User: The target is cell division protein SepF from Methanopyri.

Target sequence: MKKIFGEGENSKGPMLEDFLEEEEEERTQHPKVTIIVSRVQEPSDLEELMNELYQGNVLILDVKPLLDRDGHEDIIQELKRTAVSLGGFVGVIKDTVLLVTSDSVDIERRG

Starting binder: SAEALVARYRRNLLTAVRDNPLPGSKEAAEAMAKLGEDEFLEAAEAFRKKVTRPLSKMTFDKLIRKFKKAVKKARQ

Reply: Every structure here is generated by a model, and every effect on binding is predicted from those structures rather than measured.

User: What happens with L55R and M58K in the binder?

Reply: Predicted affinity falls. In the binder's fourth helix, Leu55 lies against target Leu46, Glu47, Met50 and Glu78, and Met58 against Glu47. This candidate docks differently: Arg55 forms a salt bridge with target Glu48, and Lys58 finds no lasting partner. Charged side chains may suit this partly hydrophobic patch poorly. The start remains the working design.

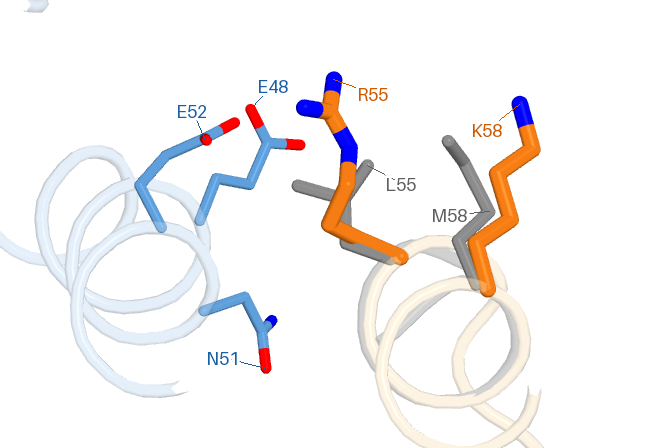
L55R and M58K near target Glu48, Asn51 and Glu52, with the old binder overlaid on the new pose, old side chains gray, new ones orange and target residues blue. Only one of the repeated predictions is pictured each time, with dashes for its possible hydrogen bonds; the text counts only contacts that most of the models share.

User: What about P54R with T59Q?

Reply: The modelled interface deteriorates badly. In the fourth helix, binder Pro54 only grazes target Glu47 and Glu78, but Thr59 hydrogen-bonds to target Tyr54 and Thr82. The candidate cannot be placed reliably. A longer glutamine might disrupt those bonds, though losing the rigid proline could also matter.

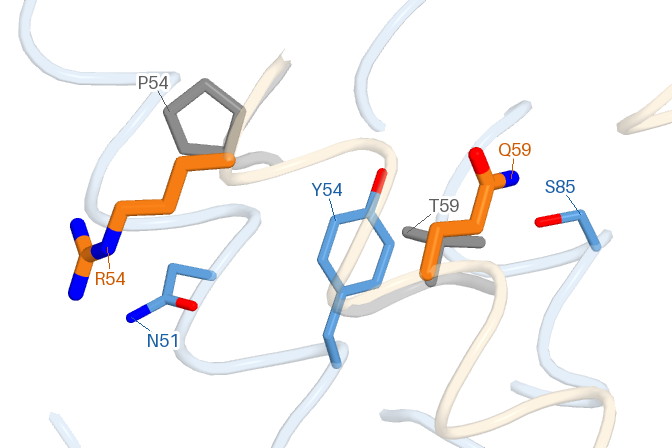
P54R and T59Q, with the old binder overlaid, near target Asn51, Tyr54 and Ser85.

User: And L63T alone?

Reply: Computed binding goes down sharply. Binder Leu63, in the fourth helix, only brushes target Ser85 and Leu86, yet threonine leaves the docking uncertain. Such light contact hardly explains the loss. Perhaps the smaller, polar, beta-branched residue supports the helix less well.

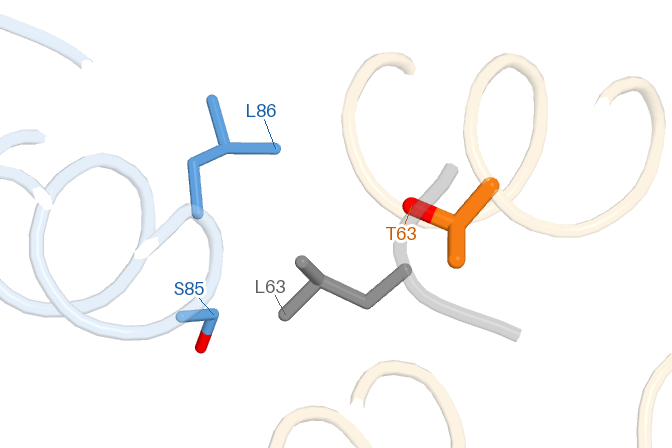
L63T beside target Ser85 and Leu86.

User: How do L5I and R53N fare?

Reply: This candidate is far less likely to bind, by the model. Binder Leu5, in the first helix, scarcely reaches target Glu25, while Arg53, in a loop, forms a salt bridge with target Asp74 and rests on Glu78. No dependable arrangement emerges after the swaps, and their effects cannot be separated.

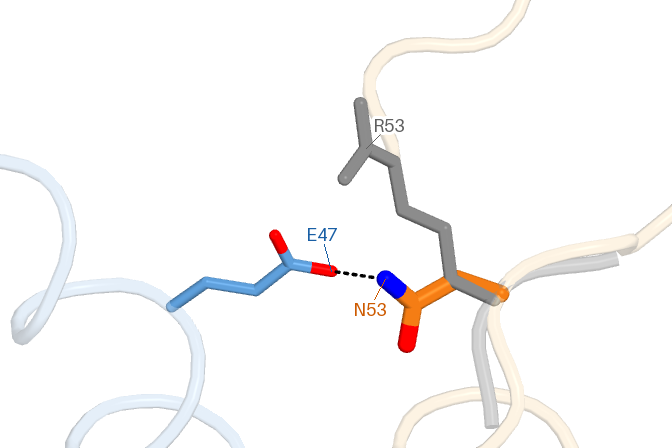
R53N, with the old binder overlaid, near target Glu47.

User: What do N12S and K73Y do?

Reply: Predicted affinity rises, and this candidate becomes the working design. In the binder's first helix, Asn12 rests against target Ser85, whereas Ser12 hydrogen-bonds to its backbone. In the fourth, Lys73 grazes target Glu25, and Tyr73 has no consistent partner. Binder Asp19 also gains contact with target Arg81, while binder Arg65 loses its salt bridge to target Glu21. Serine's short hydroxyl side chain plausibly fits well here, but neither swap is tested alone.

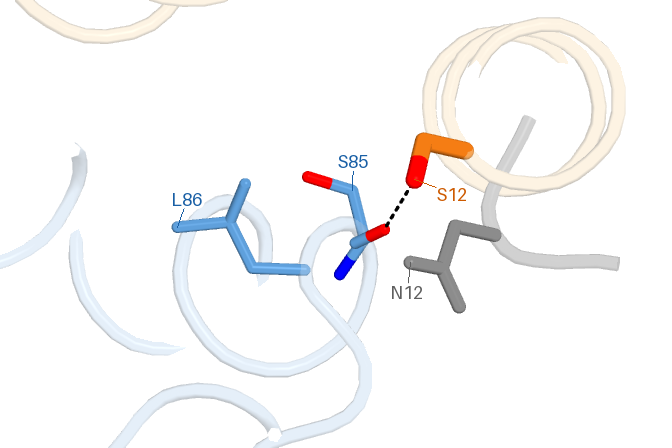
N12S beside target Ser85 and Leu86.

User: On that design, what about A2E and M58Y?

Reply: Computed binding goes down a long way. Ala2, at the binder's tip, has no regular target contact, while Met58 leans on target Glu47. Tyrosine may fit less easily than flexible methionine, but the new pose is too uncertain to tell.

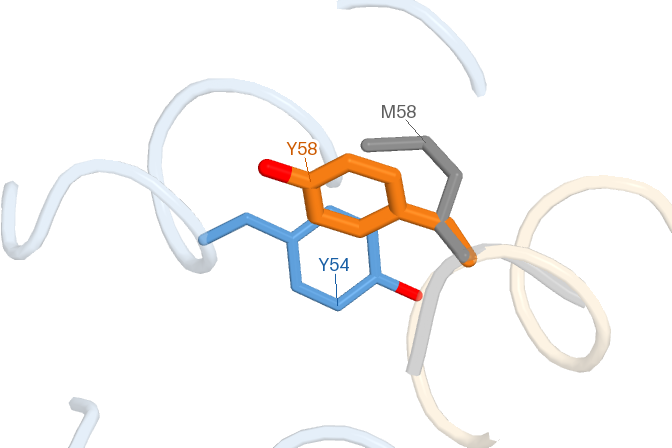
M58Y, with the old binder overlaid, near target Tyr54.

User: And L55Y?

Reply: The modelled interface deteriorates severely. Binder Leu55 nestles among target Leu46, Met50 and Glu78, with a backbone hydrogen bond to Glu78. With tyrosine, the model finds no convincing placement, suggesting that this site prefers a compact aliphatic side chain.

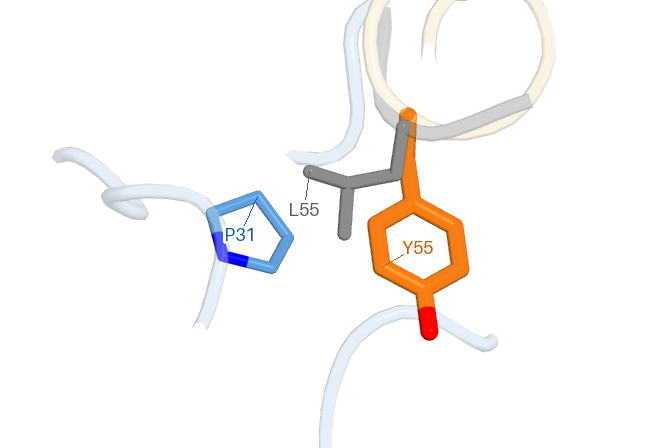
L55Y, with the old binder overlaid, near target Pro31.

User: What comes of S56T with M58Q?

Reply: Predicted affinity falls steeply. In the fourth helix, binder Ser56 makes a backbone hydrogen bond with target Glu78, and Met58 contacts target Glu47. The candidate has no trustworthy pose. Threonine's branch could disturb the helix start, or glutamine could be too polar a substitute for methionine.

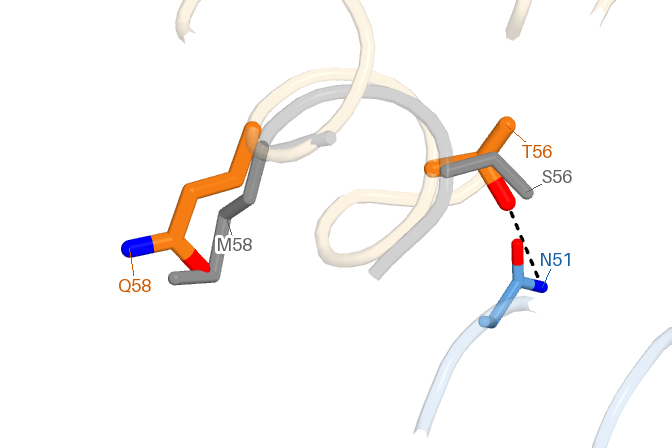
S56T and M58Q, with the old binder overlaid, near target Asn51.

User: How about R53Q with M58Y?

Reply: By the model, binding is much less likely. The swaps replace the binder's salt-bridge partner for target Asp74 and its methionine against target Glu47, and the docking becomes unreliable. Both candidates with Tyr58 fare poorly, but each carries another swap, so tyrosine is only a suspect.

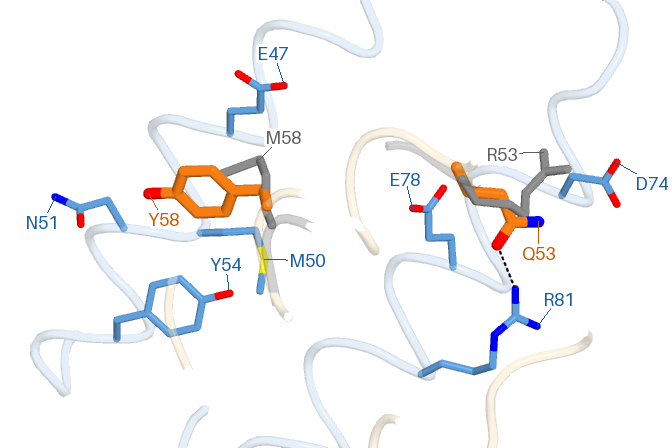
R53Q and M58Y among target residues including Glu47, Tyr54, Asp74 and Glu78.

User: And N20Y with M58V?

Reply: Computed binding goes down heavily, with no clear pose. Asn20, in a binder loop, makes no persistent target contact, which points toward the loss of Met58 against target Glu47. Valine is shorter and less suited to helices, though Tyr20 could also upset its loop.

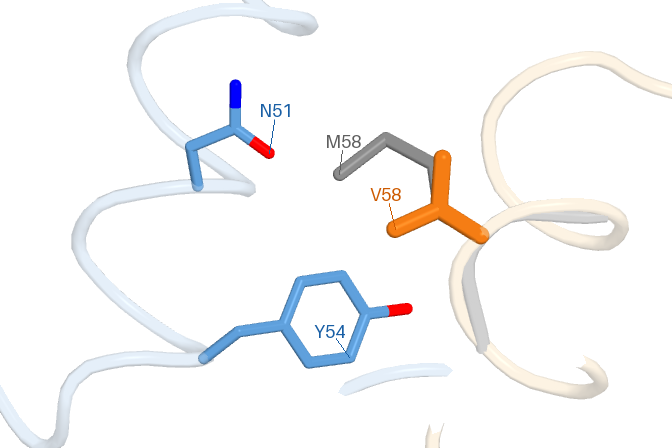
M58V, with the old binder overlaid, near target Asn51 and Tyr54.

User: What happens with L55Y and S56Y together?

Reply: The modelled interface deteriorates greatly. Binder Leu55 and Ser56 both make backbone hydrogen bonds with target Glu78, and two large rings may crowd that close approach, although the new placement is doubtful. L55Y already does comparable harm alone, so this says little about Tyr56.

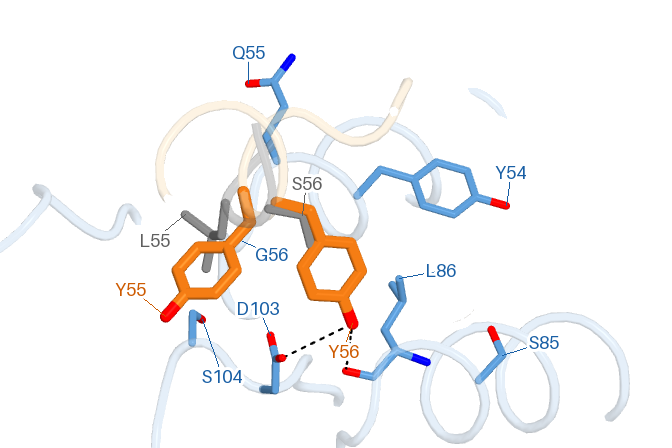
L55Y and S56Y, with the old binder overlaid, near target residues including Tyr54, Ser85 and Asp103.

User: What does K62Y do?

Reply: The modelled interface improves, so K62Y joins N12S and K73Y in the working design. Binder Lys62, in the fourth helix, lies against target Tyr54. Tyr62 keeps that contact and adds a hydrogen bond to the same residue's backbone. The pose shifts, and binder Met58 gains a backbone hydrogen bond with target Tyr54 too. Tyrosine probably suits this spot by offering both a broad packing surface and a hydrogen-bonding group.

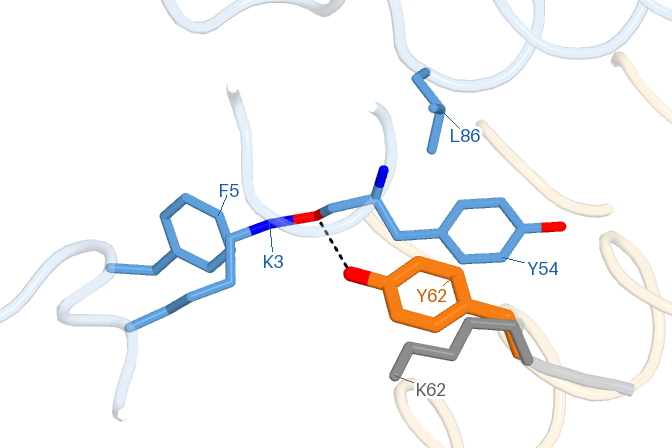
K62Y with target Lys3, Phe5, Tyr54 and Leu86.

User: How does T15L compare with that design?

Reply: Predicted affinity is about the same. Binder Thr15, in the first helix, touches target Val84 and Ser85, while Leu15 touches only Ser85. The extra hydrophobic bulk seems to bring nothing, and Thr15 stays.

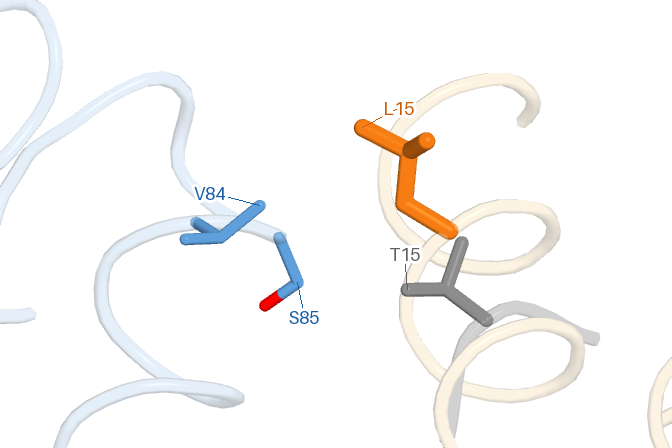
T15L beside target Val84 and Ser85.

User: And L55F?

Reply: Computed binding goes down sharply. Binder Phe55 keeps leucine's contacts with target Leu46, Met50, Ile75 and Glu78, and adds Glu47. The pose shifts, with binder Met58 reaching target Met50 but losing its backbone hydrogen bond with target Tyr54. These contacts do not fully explain so large a loss. The ring may wedge the helix out of position, consistent with the poor showing of the other larger residues here, arginine and tyrosine.

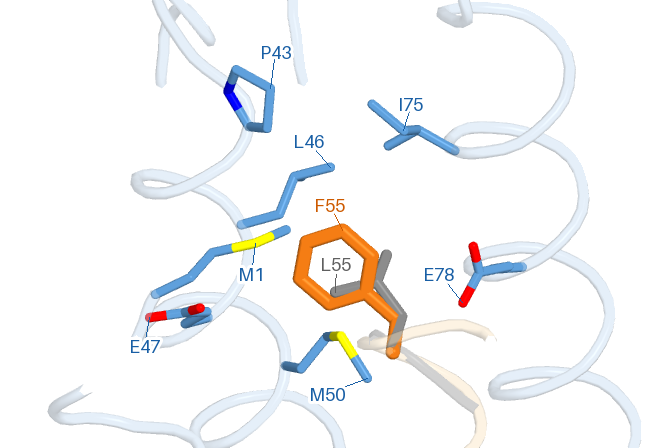
L55F, with the old binder overlaid, among target residues including Leu46, Met50, Ile75 and Glu78.

User: What about R8L with A16N?

Reply: This candidate is much less likely to bind, by the model, and its docking is unresolved. In the first helix, binder Arg8 forms a salt bridge with target Asp103, and Ala16 just reaches target Ser85. Leucine cannot pair with a charge, and asparagine may need more room than alanine, so either could be responsible.

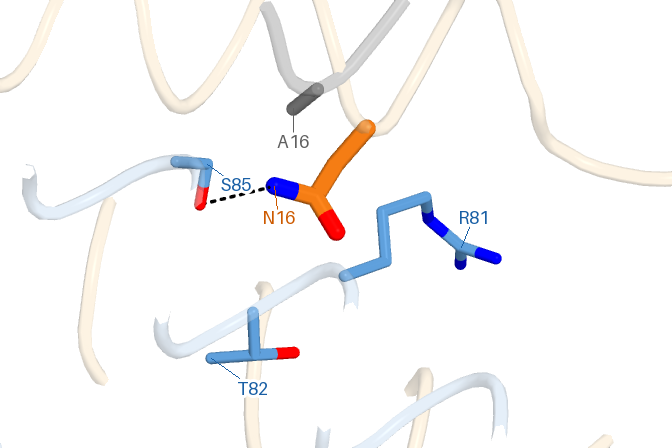
A16N near target Arg81, Thr82 and Ser85.

User: How does R53M fare?

Reply: Computed binding holds roughly steady. Binder Arg53 forms salt bridges with target Asp74 and Glu78, but also sits near the positive charge of target Arg81. Met53 still lies against both acids. Relief from repulsion may offset the lost bridges, so losing this charge alone probably does not explain the Asn53 and Gln53 candidates. The working design keeps Arg53.

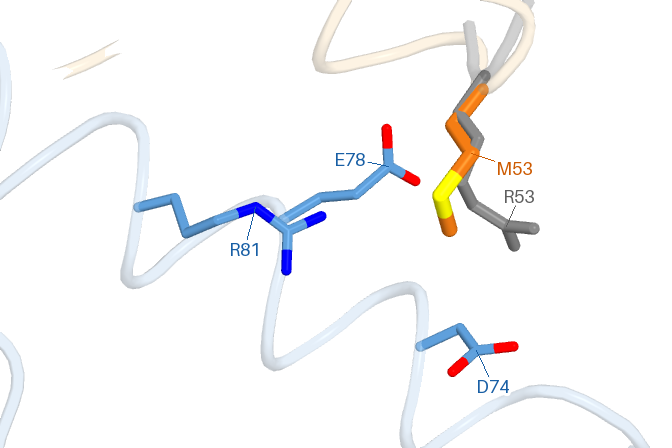
R53M beside target Asp74, Glu78 and Arg81.

User: And D19Y?

Reply: Predicted affinity falls, so Asp19 stays. From the binder's first helix, Asp19 touches target Arg81, and Tyr19 reaches both Arg81 and Val84. The pose shifts, and binder Met58 gains contact with target Met50. The added contacts do not explain the decline, though a negative charge near target Arg81 may be useful.

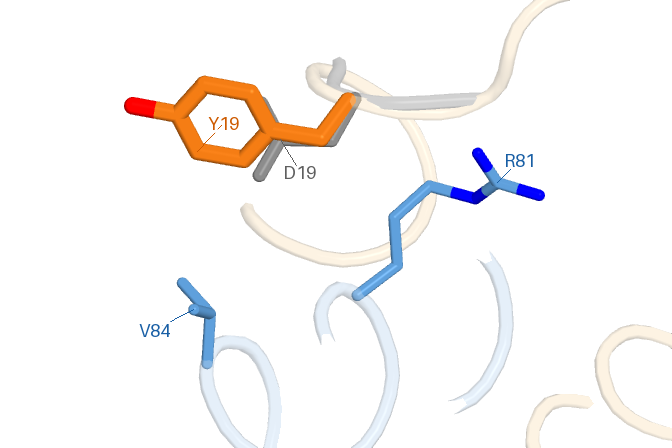
D19Y beside target Arg81 and Val84.

User: Which design comes out best overall?

Reply: It is the working design with N12S, K73Y and K62Y. By the model, it is far more likely to bind than the start, and its interface is predicted with confidence.

Final binder: SAEALVARYRRSLLTAVRDNPLPGSKEAAEAMAKLGEDEFLEAAEAFRKKVTRPLSKMTFDYLIRKFKKAVKYARQ

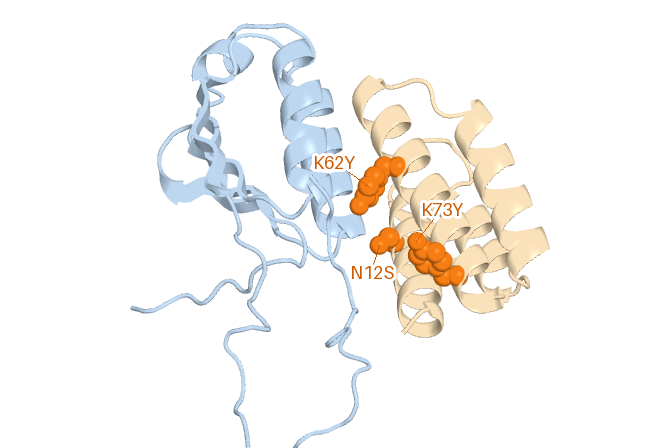
The final complex, with the target pale blue, the binder pale orange and side chains that differ from the start as orange spheres.

User: What does this target want from a binder?

Reply: The predictions favor a closely seated fourth helix. Binder Leu55 supplies a compact hydrophobic side chain for target Leu46, Met50 and Ile75, and joins Ser56 in backbone hydrogen bonds with target Glu78. Binder Thr59 hydrogen-bonds to target Tyr54 and Thr82, while flexible Met58 rests on target Glu47. At binder position 62, tyrosine does better than lysine against target Tyr54.

Along the binder's first helix, they favor positive Arg8 opposite target Asp103, small polar Ser12 at target Ser85, and aspartate over tyrosine at position 19 near target Arg81. Binder position 15 accepts threonine or leucine, and loop position 53 accepts a long side chain, arginine or methionine, against target Asp74 and Glu78.

The clearest things to avoid in the binder are aromatic rings at 55 and threonine in place of Leu63. Keeping Arg8, Ser12, Ser56, Met58 and Thr59 is prudent, though that evidence comes only from paired swaps. Extra bulk that touches more of the target does not by itself raise predicted affinity.